Nanobody mutations against a rosid peptidase S26 domain

The nanobody covers a proline-rich surface of its target, a peptidase S26 domain-containing protein from rosids. This surface is mostly loops and short helical stretches, with some strand residues and scattered charges.

Target sequence: MRAMMFWRNLEQIGLTAIDLRNMAFSLVKFSCCLHVTATYLVDPSVCRGPSMIPTIGPMTSFLLTERISPRFGKVERGDLVIVQSPENPRKFSCKRLLGLEGDSVTFLVDPKNSDKCETVVVPKGHVWVQGDNIYNSRDSRQLGPVPYGLLQAKVFWRLWPPGGFGPLGKI

Starting nanobody: EVKLVESGGGLVQPGGSLRLSCAASGSDSSMSMMGWYRQTPGKQRDLVADINSDGSTYYGDSVKGRFTISRDNTKNTVYLQMNSLKPEDTAVYYCYGINSYYNAYWGQGTQVTVSS

Backbone model:
């Protein structure tokens, strides 16, 4: 520094080295954040079956889900959620959240045979979930309100099929 | 890790009574909700009853008035008092618990058989 009247050359070398270090550090931080996000916060999920027709076709769909919103109680009516099946704790299904605790939810009791509706108030610590296919979904209409802790993830993006690639959630 | 241990299942005659217990143990075993599902042979699981930490309860329509759920928060234990048992109540009863961090845990199930 003091050895050169051309401050600019030595300062420029120092700035270049600092810039390269900062870029490398930024790249490492970005890669770590991406790794953590892809590993722990956002999961790909597979969905198939008739319960979400027409929103999600019956053939295999690959979806992106996040676990943060359910864990912090930030889910809202209309969200697509992944629910752990009480019948088989290793199985998960995609449903639409229609009611939070305290909500009044009106639903068709037997949509194939009747227009009869019922209204329930969602109990404390529970949610009301239904498949978008009202004729072929086993959901809260048969199982009753679902304990909130069985909500595992919120769906926000469709990866596959390619014709439906993009944001997926509230309608 | 949280473990749920069920007890109290068995054989009982119609009109009889049975009391199921489920104790949660391990780290993070403080439960915001505990309850029971049952699986009848050849059918899917149904929600029987559950209870929040504040004592709020829910009962399925088929058991309302006959079953009573209660809990002891100091022991992290839920009890299901089953009265006026019918053959239709024959099932495997599964305890579940949801901790304060919204993680769900399941027991292995206990057989309840109601037969003459």
């Amino acid at each position: 520094m003091r050895a050169m009247m051309f401050w600019r050359n030595l300062e420029q070398i120092g700035l270049t080295a600092i810039d390269l270090r900062n870029m490398a550090f930024s790249l490492v931080k970005f890669s770590c954040c991406l790794h953590v996000t892809a590993t722990y916060l956002v999961d790909p999920s597979v969905c198939r079956g008739p319960s979400m027709i027409p929103t999600i076709g019956p053939m295999t769909s690959f979806l992106l889900t996040e676990r943060i919103s359910p864990r912090f109680g930030k889910v809202e009516r209309g969200d697509l959620v992944i629910v752990q099946s009480p019948e088989n704790p290793r199985k998960f299904s995609c449903k639409r959240l229609l009611g939070l605790e305290g909500d009044s939810v009106t639903f068709l009791v037997d949509p194939k045979n009747s227009d009869k509706c019922e209204t329930v108030v969602v109990p404390k610590g529970h949610v009301w979930v239904q498949g978008d296919n009202i004729y072929n979904s086993r959901d809260s209409r048969q199982l009753g309100p679902v304990p909130y802790g069985l909500l595992q993830a919120k769906v926000f993006w469709r990866l596959w099929p390619p014709g439906g690639f993009g944001p997926l959630g509230k309608i | 890790e949280v473990k749920l241990v069920e007890s109290g299942g068995g054989l009982v005659q119609p009109g009889g009574s049975l009391r199921l217990s489920c104790a949660a143990s391990g780290s993070d075993s403080s439960m915001s909700m505990m309850g029971w599902y049952r699986q009848t042979p050849g059918k899917q699981r149904d929600l029987v009853a559950d209870i929040n930490s504040d004592g709020s309860t829910y009962y399925g329509d088929s058991v309302k008035g006959r079953f009573t759920i209660s809990r002891d928060n100091t022991k992290n234990t839920v009890y299901l008092q089953m009265n006026s048992l019918k053959p239709e109540d024959t099932a495997v009863y599964y305890c579940y618990g949801i901790n304060s961090y919204y993680n769900a845990y399941w027991g292995q199930g206990t057989q309840v058989t109601v037969s003459s």

Numbering runs sequentially along each chain, without an antibody scheme. All structures, and all judgments of whether a mutation helps binding, come from computation rather than measurement.

At the start, the binder's CDR1 and CDR2 meet the target's P123 to H126, while CDR3 lies against R71 and P147 to G149. Framework residues, including Y37, R45 and W106, cover the target's Q84 to P89. Mutations below are always in the binder.

Variant 1. CDR2 changes from D to S at position 50, S to T at position 56 and Y to R at position 58. Predicted binding is reduced. D50 hydrogen-bonds to the target's H126, Y58 rests on its P123 and P145, and S56 grazes K124. The variant has no reliable pose, but serine may fall short of the histidine, and arginine brings charge to a nonpolar patch.

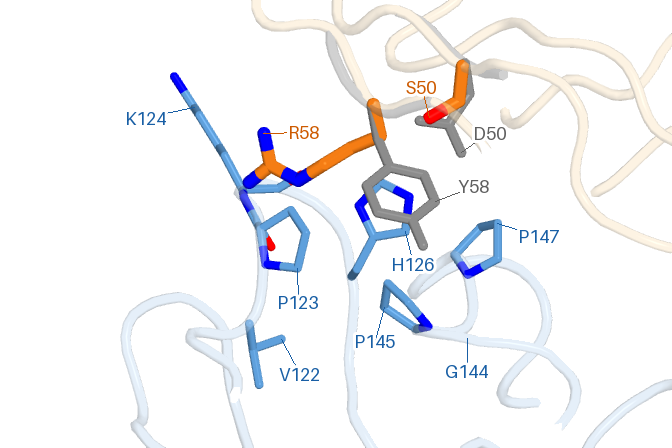
Y to R at 58 and D to S at 50 are overlaid on the earlier pose near target P123, H126 and P145, with old side chains gray, new ones orange and target residues blue. Here and below, any dashes link polar atoms that lie close in one sampled model; the text follows the consensus of the predictions, so the two can differ.

Variant 2. With D to R at position 54 in CDR2 and A to L at position 104 in CDR3, the design ranks lower. D54 forms a salt bridge with the target's K124, which arginine would be expected to repel. A104 only skims target Q84, G149 and L150. Leucine's fit there is unknown because the pose is uncertain.

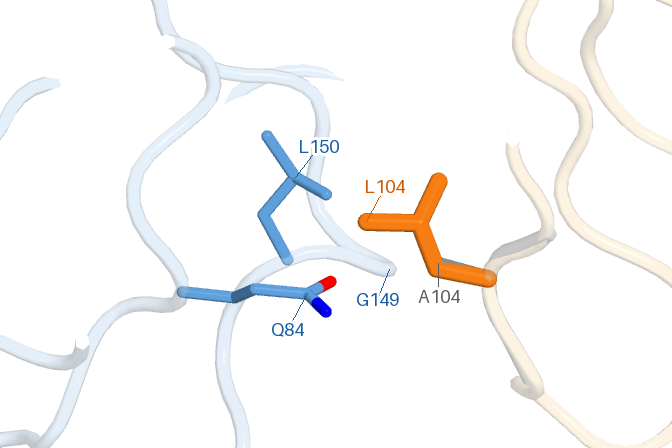
A to L at 104 is overlaid on the earlier pose beside target Q84, G149 and L150.

Variant 3. The mutations are D to N at position 50, S to K at position 56 and, in CDR3, Y to W at position 101. Computed binding goes down, and no dependable placement emerges. Asparagine may be a poorer partner for the target's H126, while lysine adds positive charge near its K124. Y101 only brushes target R71, so its contacts explain little.

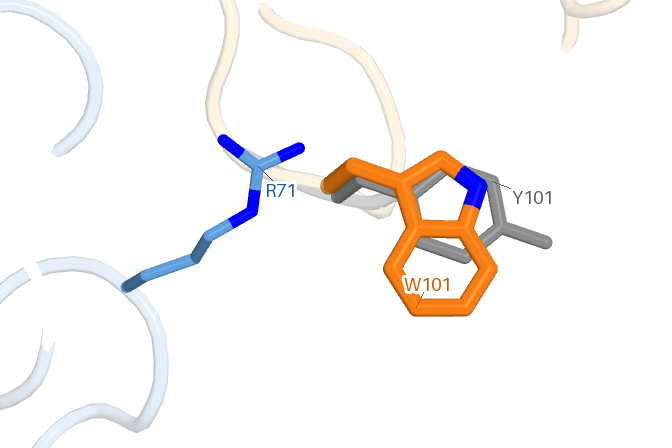
Y to W at 101 is overlaid on the earlier pose near target R71.

Variant 4. In CDR3, Y to R at position 96 with Y to N at position 101 is predicted to be harmful. Y96 lies against the target's P147, a favorable pairing of aromatic ring and proline that arginine probably reproduces poorly. Y101 has little contact to lose, though neither mutation is isolated and the pose is unresolved.

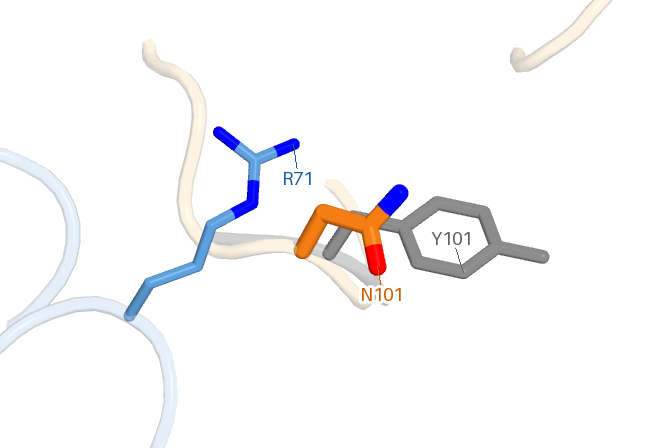
Y to N at 101 is overlaid on the earlier pose near target R71.

Variant 5. Combining Y to R at position 58 with N to L at position 103 in CDR3 ranks lower. N103 has no consistent target contact at this stage. No convincing complex forms in the model, perhaps because arginine again replaces a ring on the target's P123 and P145.

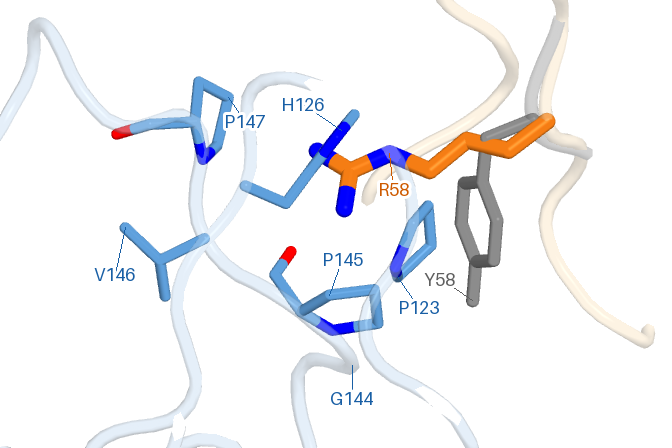
Y to R at 58 is overlaid on the earlier pose near target P123, H126 and P145.

Variant 6. D becomes L at position 54, and Y becomes F at position 102 in CDR3. Predicted binding is reduced, leaving the orientation uncertain. Leucine cannot keep the salt bridge to the target's K124. Phenylalanine retains the ring that lies against target R71 and Y148, so the lost charge is the more obvious suspect.

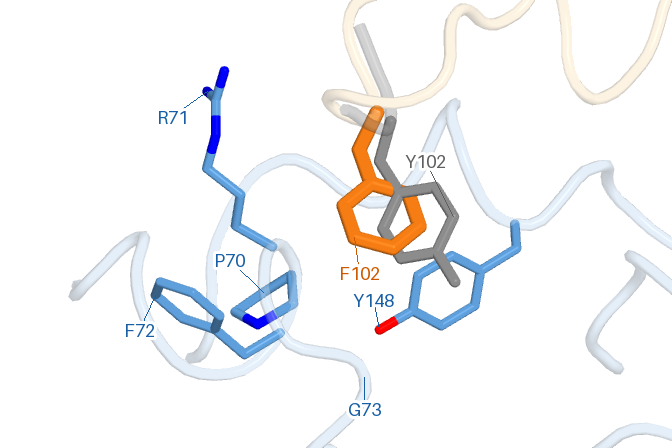
Y to F at 102 is overlaid on the earlier pose beside target R71, G73 and Y148.

Variant 7. M to Y at position 33 in CDR1, Y to H at position 58 and I to F at position 98 in CDR3 are together predicted to be damaging. M33 fits against the target's G125, H126 and P147, where a rigid ring might crowd. Histidine offers the target's prolines less nonpolar surface, and phenylalanine adds bulk at its G149. Without a trustworthy pose, these effects cannot be separated.

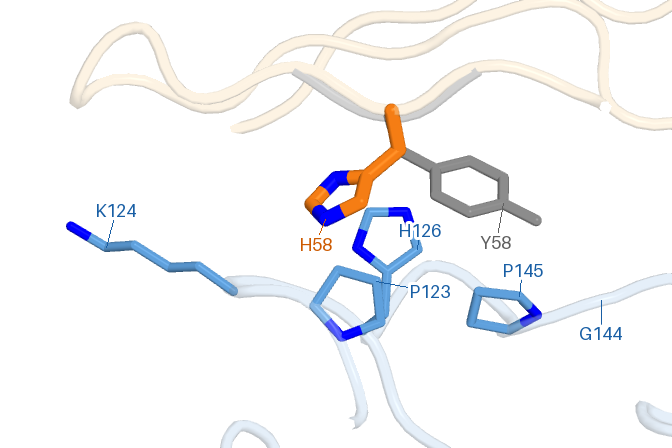
Y to H at 58 is overlaid on the earlier pose near target P123, H126 and P145.

Variant 8. With I to L at position 98 and Y to E at position 102, computed binding goes down. Leucine reshapes the side chain touching the target's G149. Glutamate could in principle pair with target R71, but it gives up the ring against R71 and Y148, and the model finds no firm alternative fit.

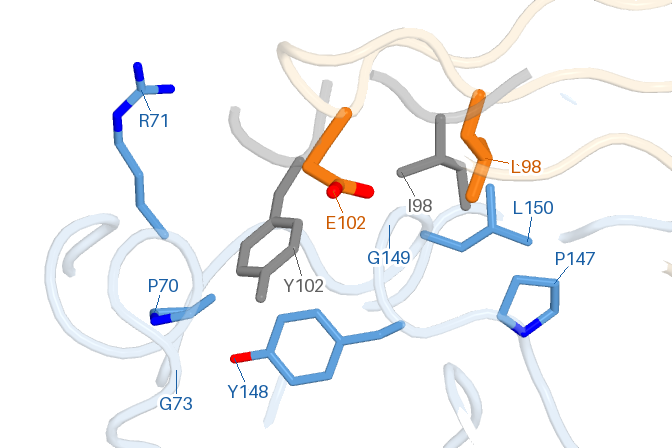
Y to E at 102 and I to L at 98 are shown with target R71, Y148 and G149.

Variant 9. Y to V at position 58 accompanies N to L at position 103, and the variant ranks lower. Its placement is unclear. Valine is nonpolar but may be too short to reach the target's P123 and P145. Leucine at 103 is shared with variant 5 and could contribute to both results.

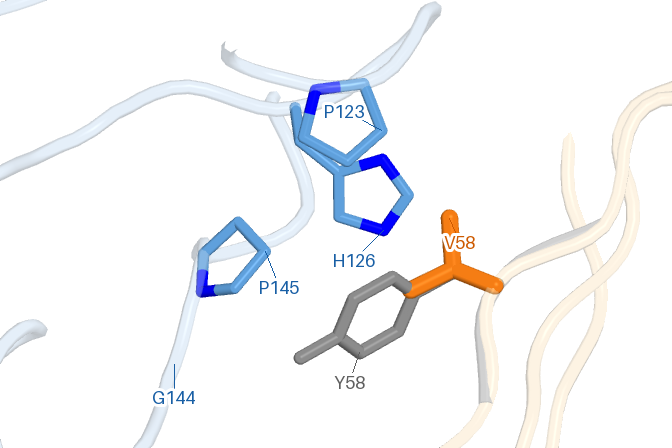
Y to V at 58 is overlaid on the earlier pose near target P123 and P145.

Variant 10. The mutations are N to D at position 52 in CDR2, I to Y at position 98 and A to F at position 104. Predicted binding is improved, making this the best design so far. Where isoleucine touched only the target's G149, Y98 spans P147, Y148 and G149 and hydrogen-bonds to the backbone of G125. D52 trades a hydrogen bond to the target's K124 backbone for a salt bridge with its side chain, and F104 settles against target G149 and L150. The binder's Y102 also gains target G73, while M33 loses H126. All three mutations carry forward, with credit undivided.

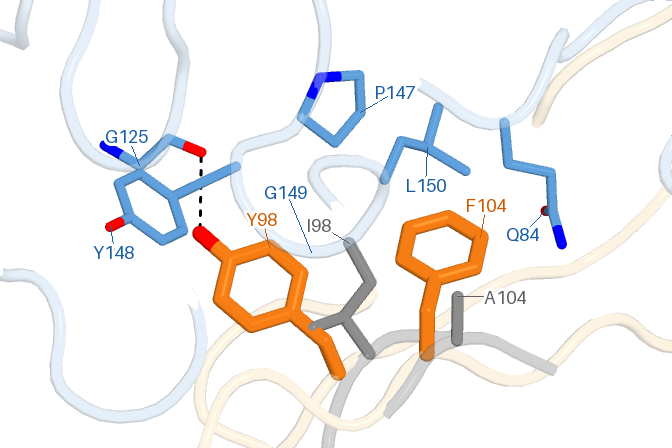
I to Y at 98 and A to F at 104 are shown with target G125 and P147 to L150.

Variant 11. D returns to N at position 52, Y changes to L at position 58, and Y returns to I at position 98. The variant ranks far lower and has no settled pose. It gives up one salt bridge to the target's K124 and the ring on its prolines. Isoleucine also cannot supply Y98's hydrogen bond to target G125, which may matter more.

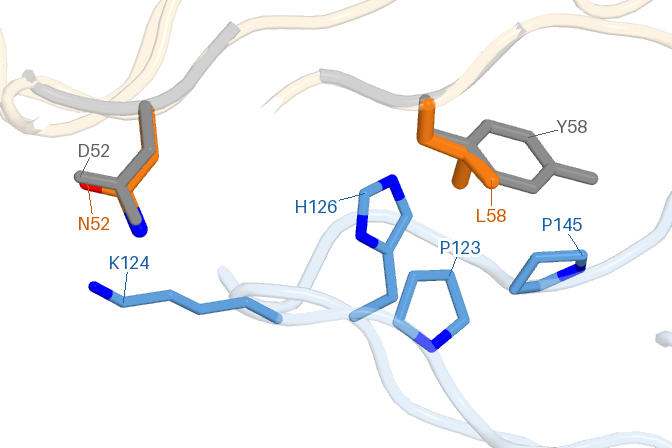
Y to L at 58 and D to N at 52 are overlaid on the earlier pose near target P123, K124 and P145.

Variant 12. Reverting D to N at position 52 and F to A at position 104 is predicted to be advantageous, and this becomes the best design so far. N52 recovers its hydrogen bond to the target's K124 backbone, while A104 makes only glancing contact. The binder's M33 gains packing against target H126 and P147, and D54 against K124. Only Y98 now differs from the start, which isolates it as helpful in the predictions. The other two mutations of variant 10, taken together, were a burden.

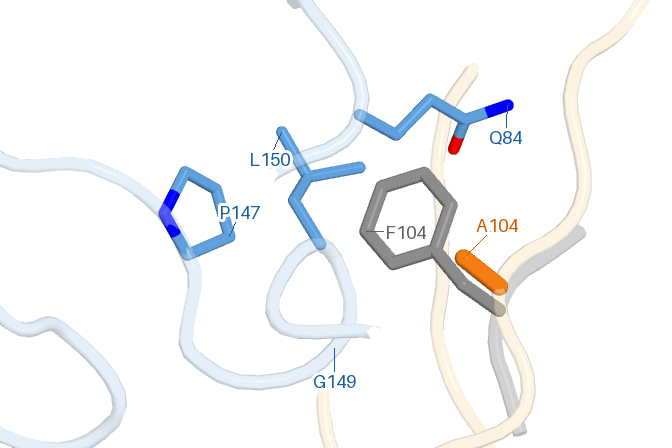
F to A at 104 is shown beside target Q84, G149 and L150.

Variant 13. With S to V at position 56, Y to L at position 101 and N to G at position 103, computed binding goes down sharply. S56 and Y101 are peripheral, but N103 now hydrogen-bonds to the target's R71. Glycine removes that side chain and may loosen CDR3, which could explain the lack of a well-defined complex.

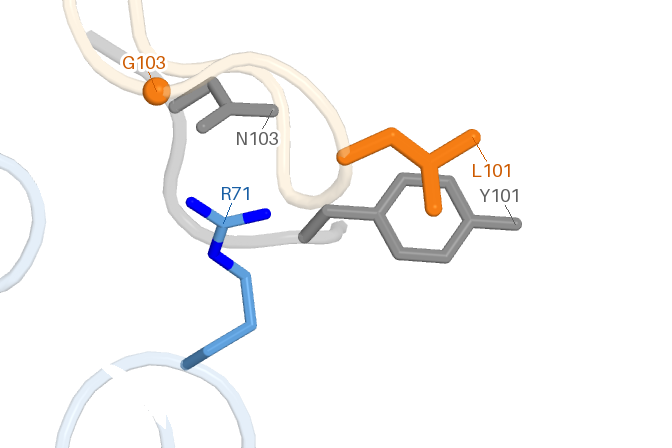
Y to L at 101 and N to G at 103 are shown with target R71.

Variant 14. D to Y at position 50, Y to E at position 58 and Y to L at position 102 are predicted to be very damaging, with no credible pose. A bulky ring replaces the partner of the target's H126, and a charge faces its P123 and P145. Leucine probably covers target R71, G73 and Y148 less well than tyrosine.

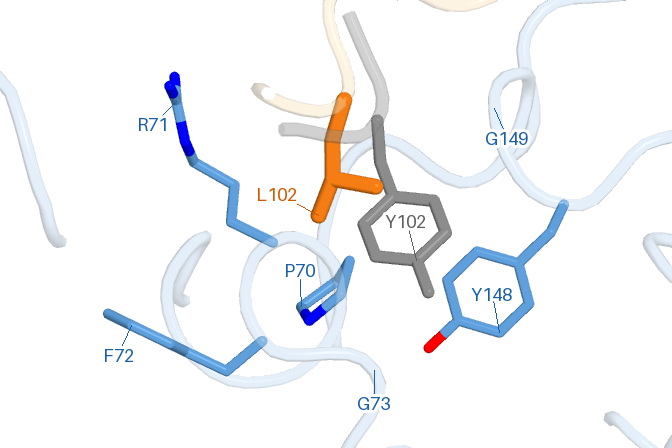
Y to L at 102 is overlaid on the earlier pose near target R71, G73 and Y148.

Variant 15. Y to L at position 58 with Y to H at position 101 ranks higher, and both join the best design so far. L58 keeps contact with the target's P123 and exchanges P145 for H126. H101, like tyrosine, only brushes target R71. The binder's R45 gains a backbone-to-backbone hydrogen bond with target E87, although its D46 now sits near that like charge. Neither mutation is isolated. Leucine's fit here suggests it was not the main trouble in variant 11.

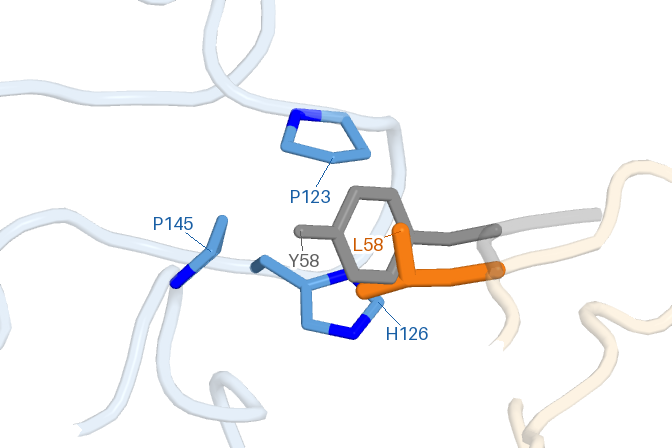
Y to L at 58 is shown with target P123, H126 and P145.

Variant 16. After D to G at position 50 and Y to N at position 96, predicted binding is greatly reduced. Glycine has no side chain to bond with the target's H126, and small, polar asparagine is unlikely to replace Y96 against target P147 and L150. Either loss could account for the indeterminate pose.

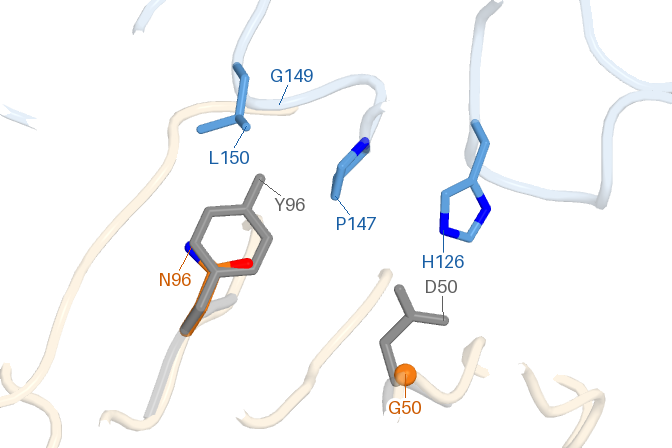
Y to N at 96 and D to G at 50 are overlaid on the earlier pose near target H126, P147 and L150.

Variant 17. L to K at position 58, Y to G at position 98 and Y to D at position 102 rank far lower. The modelled binder finds no consistent seat. It loses the rings covering the target's R71 to G73 and P147 to G149, along with the hydrogen bond to G125, and puts a charge beside target P123.

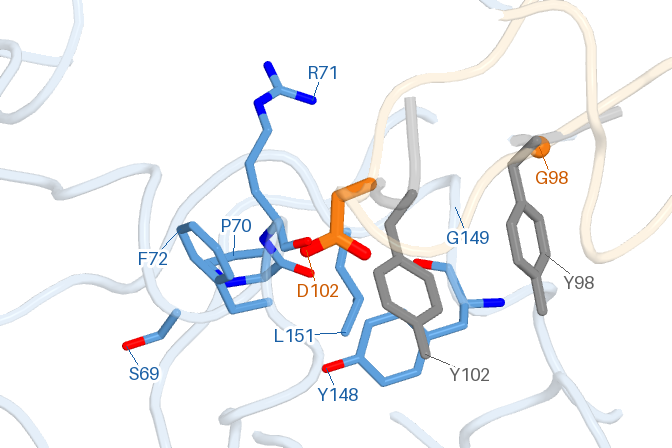
Y to D at 102 and Y to G at 98 are overlaid on the earlier pose near target R71, Y148 and G149.

Variant 18. The mutations are N to D at position 52, L to Y at position 58 and Y to I at position 98. Computed binding goes down steeply, and the pose is unreliable. Each residue has appeared in an earlier modelled complex, so a clash seems unlikely. As in variant 11, losing Y98's packing and its bond to target G125 is the leading explanation, though the other mutations may contribute.

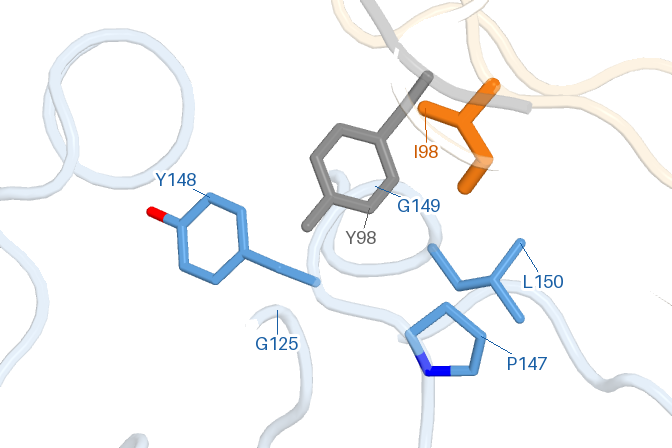
Y to I at 98 is shown with target G125 and P147 to G149.

The best design overall is variant 15, which carries Y to L at position 58, I to Y at position 98 and Y to H at position 101. It ranks far higher than the start, and its interface is predicted with moderate confidence.

Final nanobody: EVKLVESGGGLVQPGGSLRLSCAASGSDSSMSMMGWYRQTPGKQRDLVADINSDGSTLYGDSVKGRFTISRDNTKNTVYLQMNSLKPEDTAVYYCYGYNSHYNAYWGQGTQVTVSS

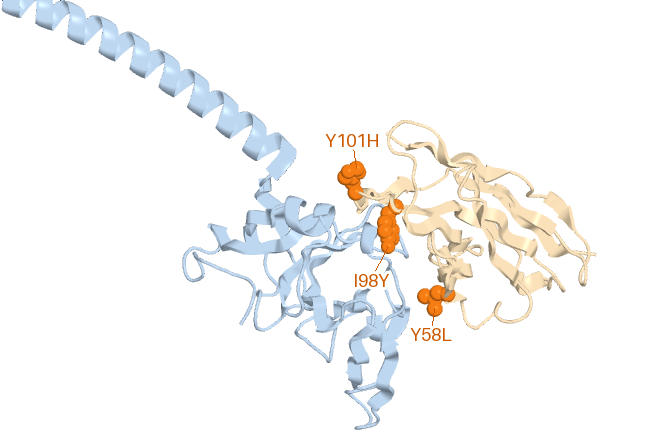
The final complex shows the target in pale blue, the binder in pale orange and the side chains that differ from the start as orange spheres.

The predictions most clearly favor tyrosine at binder position 98, where it covers the target's P147 to G149 and bonds to the backbone of G125. They also favor keeping Y96 on target P147 and L150, Y102 along R71 to G73 and Y148, and N103 bonded to R71. Position 104 does well with small alanine, and 101 accommodates histidine.

Around the target's P123 to H126, the favored arrangement is D50 for H126, N52 for the K124 backbone and D54 for its charge, with flexible M33 and nonpolar L58 alongside. Framework Y37, Q44, R45 and W106 cover target Q84 to P89 and remain untested.

The predictions argue against charges at 58, positive residues near the target's K124, replacing D50 or D54, and stripping the rings from 96, 98 or 102. These cautions rest on combined mutations with uncertain poses, so they are less secure than the preference for Y98.